# An antibody Fv against CinA: reading the interface side chain by side chain

The starting design was an antibody Fv that sat against the CinA protein with both its heavy chain (HC) and its light chain (LC). Nothing here was measured in an experiment: all structures and binding effects were computational predictions.

Target sequence: MISKKKITISVAESCTGGLLGAAITSVPGSSEYFFGGVVTYSNDSKENILKVQKSSMMMNGAVSKETAESMASGVRELFGTDIAISITGIAGPGGGTDVKPVGLVWMGVSTKDGNFAKKFNFKGNRDKIRSSAVDSALRLLIETINDLG

Starting design: VH: DVQLQESGPSLVKPSQTLSLTCSVTGDSVTDDWWSWIRKFPGNRLEYMGYVSHEGRIVYNPSLKSRISITRDTSKNQYYLDLNSVTTEDTATYYCANEYLGYWGQGTLVTVSA VL: DIVLTQSPATLSVTPGNSVSLSCRASQSVILFLHWYQQKSHESPRLLIKFLATRASGIPSRFSGSGSGTDFTLSINSVETEDFGMYFCQQAYSSNYTFGGGTKLEIK

Here is the predicted structure of the unmutated complex.
Amino acid sequence: MISKKKITISVAESCTGGLLGAAITSVPGSSEYFFGGVVTYSNDSKENILKVQKSSMMMNGAVSKETAESMASGVRELFGTDIAISITGIAGPGGGTDVKPVGLVWMGVSTKDGNFAKKFNFKGNRDKIRSSAVDSALRLLIETINDLG
Amino acid sequence: DVQLQESGPSLVKPSQTLSLTCSVTGDSVTDDWWSWIRKFPGNRLEYMGYVSHEGRIVYNPSLKSRISITRDTSKNQYYLDLNSVTTEDTATYYCANEYLGYWGQGTLVTVSA
Amino acid sequence: DIVLTQSPATLSVTPGNSVSLSCRASQSVILFLHWYQQKSHESPRLLIKFLATRASGIPSRFSGSGSGTDFTLSINSVETEDFGMYFCQQAYSSNYTFGGGTKLEIK
């Protein structure tokens, strides 16, 4: 088989707790393109592992465009991959506010072309929100791969 | 508790535009991806396209010259227009969020003189 | 276009036995392969998403596996409600495609 140039990926998870990495690694041979990921569940771990600025999280919160972008950039650099996806959000049942309700999830993307983030408002209980976040992250990943090609 | 329902004509003449509406309840068209999928006689399925939560639209390339997908966030609806239909466009048309397992009941559209 | 070839076209089975349905992709789709069931006069029903993840409410007797080009839907101990059409679908390329289907019928 003639192989094509491969795209490498890494992930940073918070509210999904490793479910995205588990979905990706369910495919035998995923180590050829999936370099790894981290679960940065606390603000301290986002800072210490992914180098997300503490002042930015204090200003914008852990669930924000800015934090999602920094998490994606941090994990892309940590694993040296072409693409990185990050997830930070409020899976519930608690932790929401009127401004940042339960179901709010930001996903960051980092590539050679820069960083961006997408905002999602998922419905349902904690399990549904977490699983919907994994589904949407996978769809965002494939859209990003296609946009680079 | 999410429900989708297709509406539109069941008979369309060749060369005309097929127009369908999907009404969504229990979720917002701005919060998820929403698709059109059709099933031809003989059990062949074809993915037609989708609109993303942010309004990005992706079409099946084989249909891109004839298809339009739009949405109306105030009515919580999204739409399919397929131009210049032929009898080969006779199919059951579904609106769906197939990843969450929500499908409309399907509407048979017959293209006939 | 990515072509998905399903085999066999028809599979006859006695309830209680196990079966495997095959889907082969013309190029790698990584994990972006989904399985649907469709019974007569019903809308399709998502069974397995992203290669191996069961959709909500799907019994554990359904499982998916695969290698990026070769995919299998397994049904352990087939029940009478399982008879119908099964389709694979890839969502890797922008032109999502379906396989031609496998009909699961009573032997």
């Amino acid at each position: 088989m003639i192989s094509k140039k491969k795209i490498t990926i890494s992930v940073a998870e918070s509210c999904t707790g490793g479910l995205l990495g588990a979905a990706i690694t369910s495919v035998p041979g995923s180590s050829e393109y999936f370099f790894g990921g981290v679960v940065t569940y606390s603000n301290d771990s986002k800072e210490n592992i992914l180098k997300v600025q503490k002042s930015s999280m204090m200003m914008n919160g852990a669930v924000s465009k800015e934090t999602a972008e920094s998490m994606a950039s941090g994990v892309r650099e940590l694993f040296g991959t072409d693409i990185a996806i990050s997830i930070t959000g409020i899976a519930g049942p608690g932790g929401g506010t009127d401004v940042k309700p339960v179901g709010l999830v930001w996903m960051g993307v980092s590539t050679k072309d820069g960083n961006f983030a997408k905002k999602f408002n998922f419905k349902g209980n904690r399990d549904k929100i977490r699983s919907s976040a994994v589904d949407s992250a996978l769809r965002l990943l494939i859209e990003t791969i296609n946009d680079l090609g | 508790d999410v429900q989708l329902q297709e509406s539109g004509p069941s008979l369309v003449k060749p060369s005309q535009t097929l127009s369908l509406t999907c009404s969504v309840t229990g979720d917002s068209v701005t919060d998820d991806w929403w698709s059109w999928i059709r099933k031809f006689p003989g059990n062949r399925l074809e993915y037609m396209g989708y609109v993303s939560h942010e309004g990005r639209i992706v079409y099946n390339p084989s249909l891109k010259s004839r298809i339009s997908i739009t949405r109306d966030t105030s009515k919580n609806q999204y739409y399919l227009d397929l131009n210049s239909v032929t009898t080969e466009d006779t199919a059951t048309y579904y609106c769906a969020n197939e990843y969450l397992g929500y499908w409309g009941q399907g509407t048979l559209v017959t293209v006939s003189a | 276009d990515i072509v998905l070839t399903q085999s066999p076209a028809t599979l006859s089975v006695t309830p209680g036995n196990s079966v495997s349905l095959s889907c082969r992709a013309s190029q790698s789709v990584i994990l972006f392969l989904h399985w649907y069931q469709q019974k007569s006069h019903e809308s399709p029903r998502l069974l397995i998403k992203f290669l191996a993840t069961r959709a909500s409410g799907i019994p554990s007797r359904f499982s998916g596996s695969g290698s990026g080009t070769d995919f299998t839907l397994s049904i352990n101990s087939v029940e009478t409600e399982d008879f119908g059409m099964y389709f694979c679908q890839q969502a890797y390329s922008s032109n999502y495609t379906f396989g031609g289907g496998t009909k699961l019928e009573i032997k």

Binder residues carry the prefix HC or LC, and numbering runs sequentially along each chain rather than following an antibody scheme.

Both chains gripped the target helix that carries D135, L138, R139, I142 and E143. The LC side was mostly hydrophobic: LC L31, F32 and F50 gathered around target L138, while LC K49 formed a salt bridge with target D135. On the more polar HC side, HC W33 lay against target F120, S136 and R139, HC Y50 hydrogen-bonded to target E143, and HC R56 paired with target E143 and D147. Each candidate was made from the running best, initially this design, and compared with it.

## The CDR1 loops and LC CDR2

Our model suggested that HC D31K hindered recognition of the target. The aspartate had formed a salt bridge with target K123, whereas the lysine only grazed target N121. Reversing the charge removed an attraction and put a positive group near a target lysine, which probably explained the loss. The starting design remained the running best.

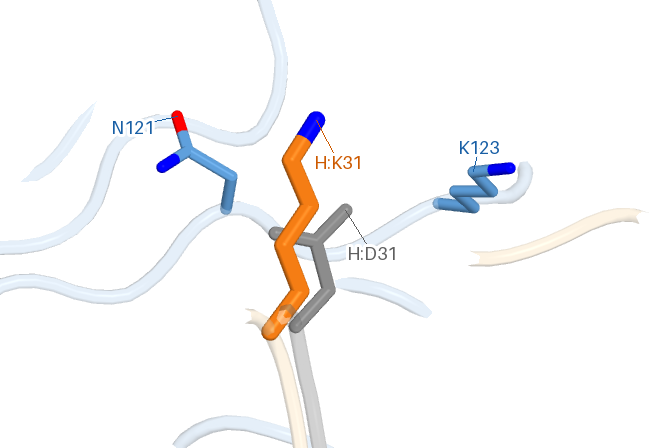
HC D31K near target N121 and K123, with the old side chain in gray, the new one in orange and target residues in blue. Dashes in these pictures mark polar contacts in a single prediction; the text goes by what most predictions agree on, which may be fewer bonds.

As a result of HC D27R and LC L31H, a great deal of predicted affinity was lost. HC D27 had only brushed target K123, but LC L31 had rested against target V27 and L138. The mutant could not be placed reliably, so its contacts were unknown. A polar histidine may have suited that hydrophobic patch poorly, although the pairing left the blame unassigned. Neither mutation was kept.

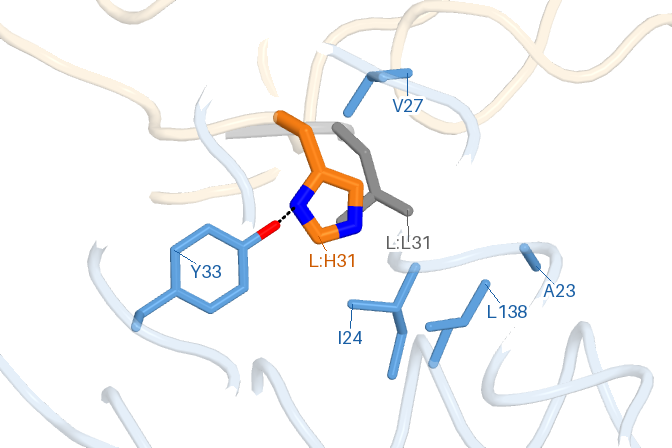
LC L31H among target A23, I24, V27, Y33 and L138.

Relative to the running best, LC F50G with LC L51S made the Fv a far poorer predicted binder. LC F50 had covered target D135 and L138, and LC L51 had leaned on target V27. No dependable binding mode emerged for the mutant. Glycine has no side chain and serine is small and polar, so the pair presumably stripped away too much nonpolar surface. Both were discarded.

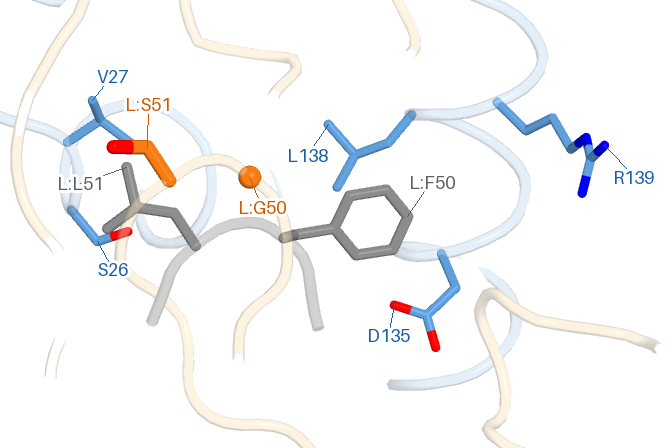
LC F50G and LC L51S beside target S26, V27, D135, L138 and R139.

When the binder was mutated by LC F50I alone, it was predicted to bind much less strongly. The ring that had lain against target D135 and L138 was gone, and the Fv's placement again became uncertain. Isoleucine is also hydrophobic, so that property was evidently insufficient: a shorter, branched side chain probably could not reproduce the reach and flat face of phenylalanine. LC F50 stayed.

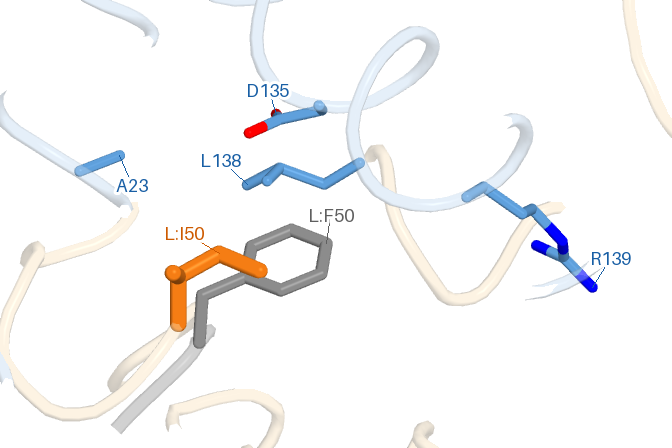
LC F50I with target A23, D135, L138 and R139.

## HC CDR3 and target R139

With HC E98D, computed binding came out stronger than for the running best. The glutamate had made no lasting contact with the target, while the aspartate settled against target R139 and formed a salt bridge with it. Both carry the same charge, so the gain likely came from geometry, with the shorter side chain holding its carboxylate where the arginine could meet it. This candidate became the running best.

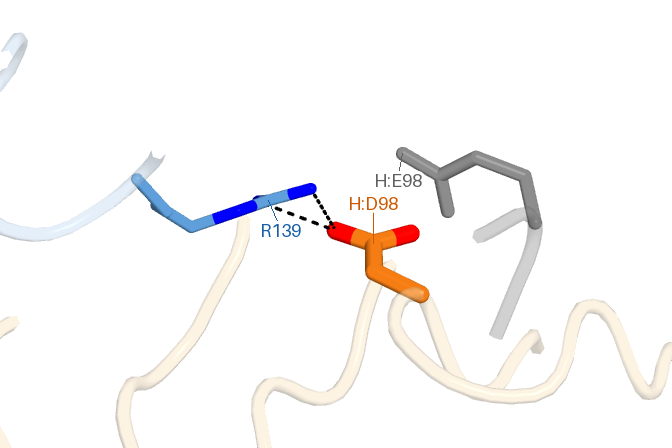
HC E98D beside target R139.

When HC D98Y was applied to that binder, predicted binding went down. Tyrosine still lay against target R139, but the salt bridge disappeared. Aromatic rings can stack favorably on arginine, yet here a well-placed negative charge appeared to be worth more. HC D98 was retained.

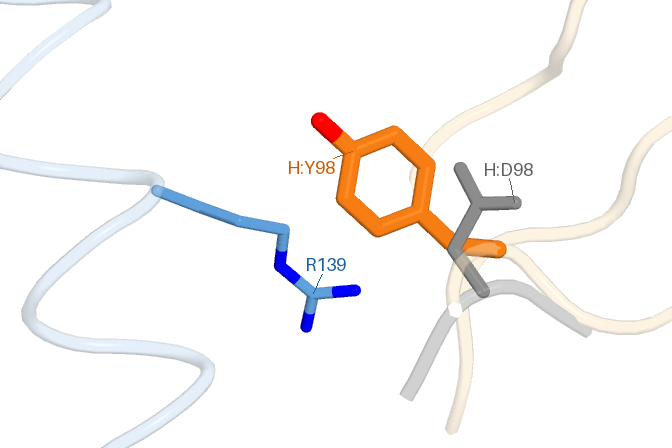
HC D98Y beside target R139.

## The LC loops around target L138 and I142

Our model suggested that LC I30L with LC F32Y enhanced recognition of the target. At LC position 30, leucine kept the contacts with target I2 and Y33 but gave up target V27. LC Y32 preserved the ring's packing against target L138 and I142 and added a hydrogen bond to the backbone of L138. Elsewhere, HC E54 stopped packing against target K118. The new hydroxyl was a plausible source of the gain, since it added a polar anchor without sacrificing the ring, but neither mutation was tested alone. Both entered the running best.

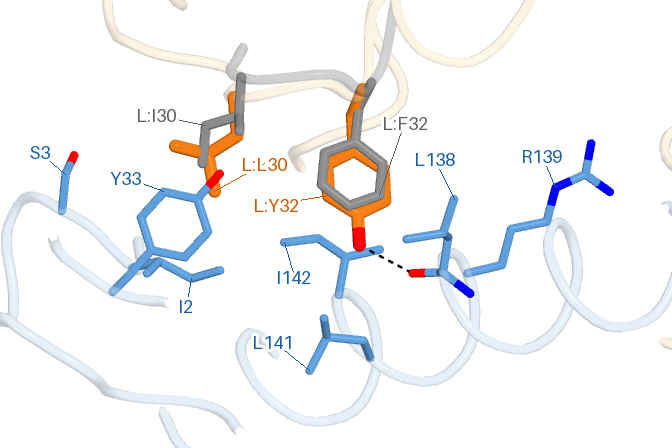
LC F32Y and LC I30L with target I2, S3, Y33, L138, R139, L141 and I142.

As a result of LC L30T and LC F50I, modelled affinity fell sharply. LC L30 had touched target I2 and Y33, and LC F50 target D135 and L138; the mutant gave no trustworthy arrangement to compare. Because LC F50I alone had caused a similar collapse, it was probably sufficient here too, leaving the effect of threonine unknown. The pair was dropped.

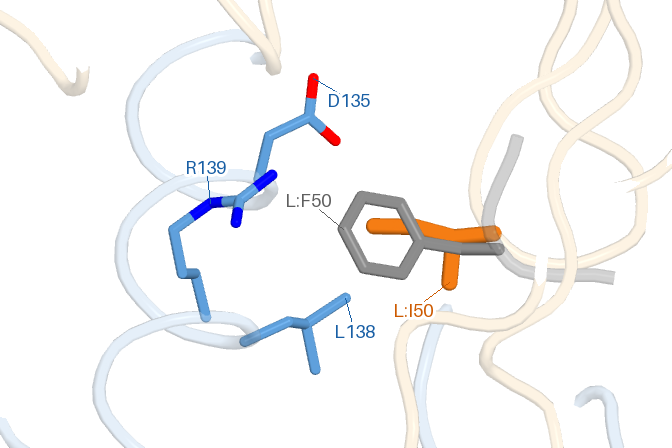
LC F50I facing target D135, L138 and R139.

Relative to the running best, LC L31N with LC S94D made the Fv a poorer binder in the model. The asparagine stayed against target V27 and gained a hydrogen bond to the backbone of target A23, but lost leucine's contact with target L138. LC position 94 only skimmed target N146 with either residue. The new hydrogen bond may not have repaid the lost hydrophobic packing, although the added negative charge could also have contributed. Neither mutation was carried forward.

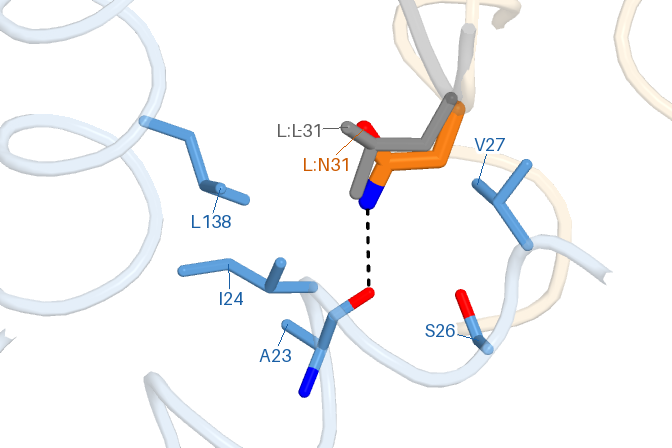
LC L31N among target A23, I24, S26, V27 and L138.

Once mutated by LC Y92F and LC Y96Q, the binder was expected to bind more strongly. LC F92 kept the packing against target I142 and the hydrogen bond from its own backbone to target N146. It lost tyrosine's hydrogen bond to the backbone of target I2 and, in this structure, the contact with target M1. LC Q96 lightly touched target R139, where tyrosine had had no stable partner.

These local changes did not readily explain the gain. Across the interface, however, HC W33 recovered contacts seen in the starting design, packing against target F120 and S136 and hydrogen-bonding to target E143. The pair may therefore have helped the HC settle. Both mutations joined the running best.

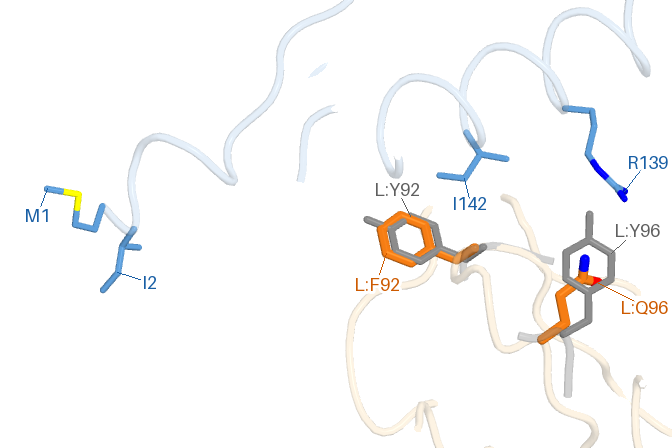
LC Y92F and LC Y96Q with target M1, I2, R139 and I142.

## The HC loops across the helix and neighboring strand

With HC S52R, predicted binding came out about equal to the running best. Serine had made no persistent contact, while arginine lay against target E143 and formed salt bridges with target E143 and D147. HC W33 and H53 also reached target L140, and HC L100 reached target S132. In exchange, HC H53 left target F120, and HC E54 lost its packing and salt bridge with target K118. Gains on the helix seemed to be offset by losses on the strand, and the mutation was not kept.

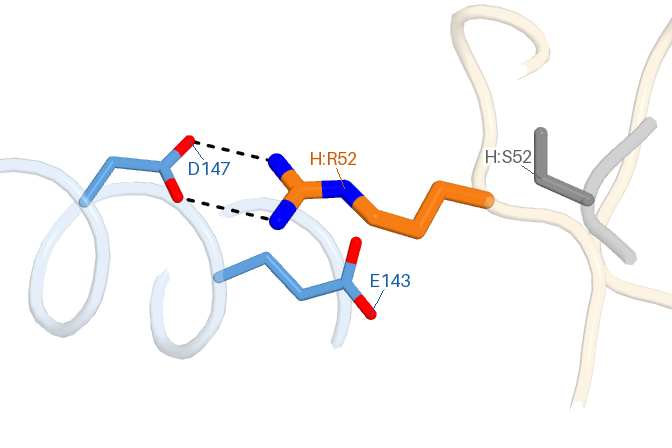
HC S52R near target E143 and D147.

When HC H53D was applied, computed binding went down. Histidine had rested on target F120, whereas aspartate formed a salt bridge with target K118. Meanwhile HC W33 lost its packing against target F120 and S136 and its hydrogen bond to target E143. Surface salt bridges compete with water, and this one apparently did not compensate for the lost ring contacts. The running best was unchanged.

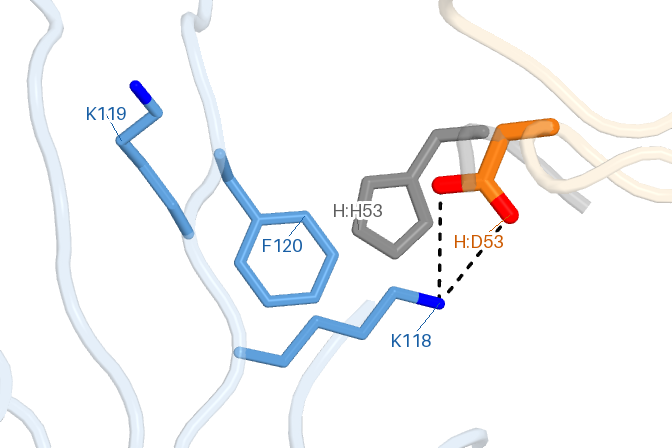
HC H53D beside target K118, K119 and F120.

Our model suggested that HC Y99D had little effect on recognition of the target. Tyrosine had packed against target D135 and R139 and hydrogen-bonded to the latter. Aspartate replaced all this with a salt bridge to target R139. The two ways of engaging the arginine seemed roughly interchangeable at this position, and HC Y99 stayed.

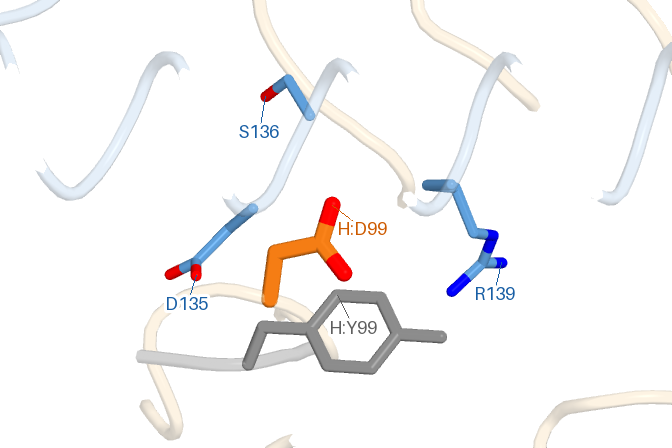
HC Y99D with target D135, S136 and R139.

As a result of HC W33F, predicted affinity was neither appreciably gained nor lost. Tryptophan had spanned target F120, S136, R139 and E143, with a hydrogen bond to E143. Phenylalanine retained only target R139, while LC K49 gained a hydrogen bond to target S131. The contacts did not clearly explain why so much could be given up so cheaply, and they cast doubt on HC W33 as the cause of earlier changes. The mutation was not adopted.

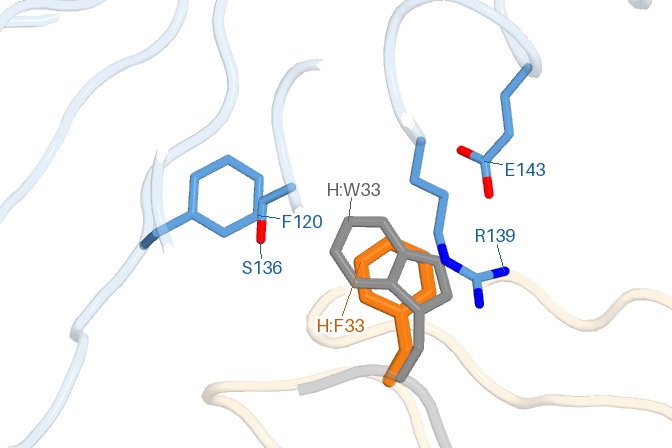
HC W33F against target F120, S136, R139 and E143.

Relative to the running best, HC W33I with LC S94R made the Fv a roughly equivalent predicted binder. Of tryptophan's partners, isoleucine likewise kept only target R139. LC R94 formed a salt bridge with target D147, where serine had merely grazed target N146. That bridge might have offset a loss, but the phenylalanine result suggested there may have been little to offset. Neither mutation was kept.

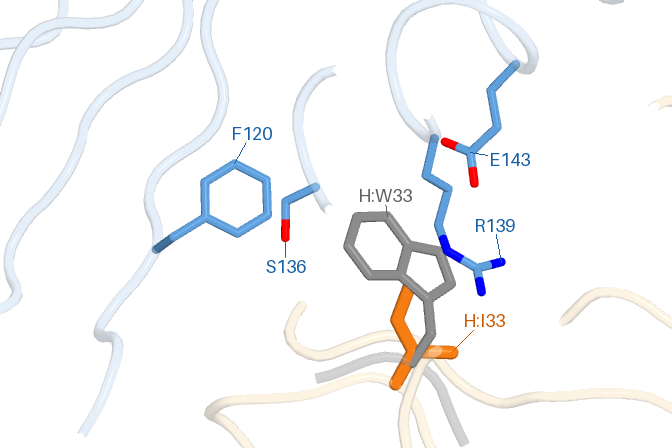
HC W33I against target F120, S136, R139 and E143.

When the binder was mutated by HC D27L, it was expected to bind about as strongly. In the running best, the aspartate formed a salt bridge with target K123; leucine packed against the same residue instead. Lysine offers a hydrocarbon stem as well as a charged tip, which may explain why either partner served. HC D27 remained.

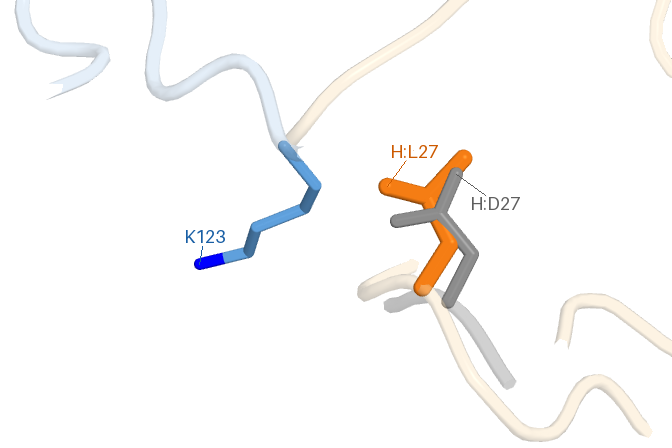
HC D27L beside target K123.

With HC H53W, modelled binding came out stronger than for the running best. Histidine had contacted target F120, while tryptophan lay against target F116 and K118. The backbone of HC D31 gained a hydrogen bond to target K118, HC W33 reached target L140, and HC L100 met target D135. HC W33 gave up target S136 and its hydrogen bond to target E143, and HC E54 no longer packed against target K118. The broad indole probably suited the surface formed by a phenyl ring and a lysine stem better than histidine or aspartate did. The mutation was carried forward.

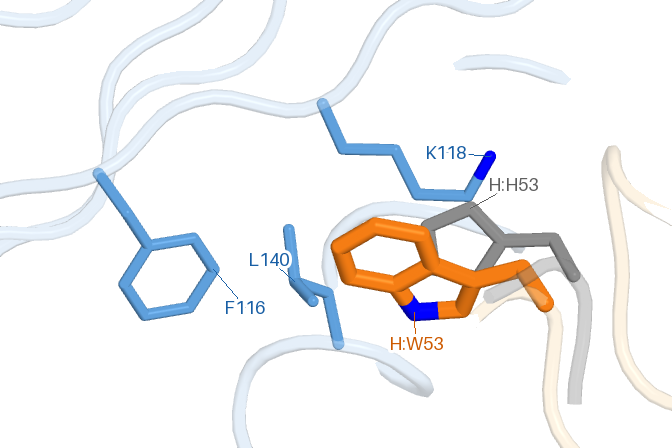
HC H53W with target F116, K118 and L140, with the previous binder superimposed on the new pose.

## The interface as a whole

That candidate was the best overall, and it was predicted to bind far better than the starting design. It carried HC H53W and E98D together with LC I30L, F32Y, Y92F and Y96Q.

Final design: VH: DVQLQESGPSLVKPSQTLSLTCSVTGDSVTDDWWSWIRKFPGNRLEYMGYVSWEGRIVYNPSLKSRISITRDTSKNQYYLDLNSVTTEDTATYYCANDYLGYWGQGTLVTVSA VL: DIVLTQSPATLSVTPGNSVSLSCRASQSVLLYLHWYQQKSHESPRLLIKFLATRASGIPSRFSGSGSGTDFTLSINSVETEDFGMYFCQQAFSSNQTFGGGTKLEIK

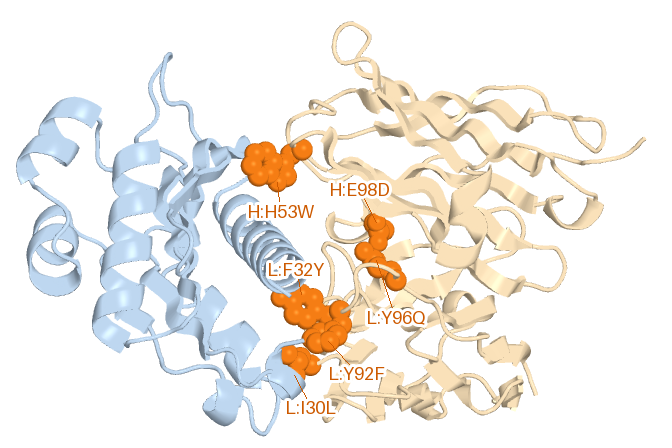
The whole final complex, with the target in pale blue, the binder in pale orange and side chains that differ from the start as orange spheres.

On the LC, the predictions favored a close hydrophobic fit around target V27, L138 and I142. The clearest requirement was phenylalanine at LC position 50. Around it, the best design kept leucines at LC 31 and 51, with LC K49 paired to target D135. LC L30 with Y32, and LC F92 with Q96, were favored as pairs.

On the HC, the predictions favored a large aromatic side chain at position 53, against target F116 and K118, and aspartate over glutamate or tyrosine at position 98, although its salt bridge to target R139 was not among the final contacts. HC Y50 and R56 engaged target E143 in both the starting and final designs but were never varied. HC positions 27, 33, 52 and 99 tolerated the substitutions tried without improving.

The predictions argued against replacing the ring at LC 50, reversing the charge at HC 31 and placing aspartate at HC 53. Polar residues at LC 31 also looked unfavorable, though they were tested only in pairs. New hydrogen bonds and salt bridges tended to accompany better predicted binding when they were added to a residue's packing, and not when they replaced it.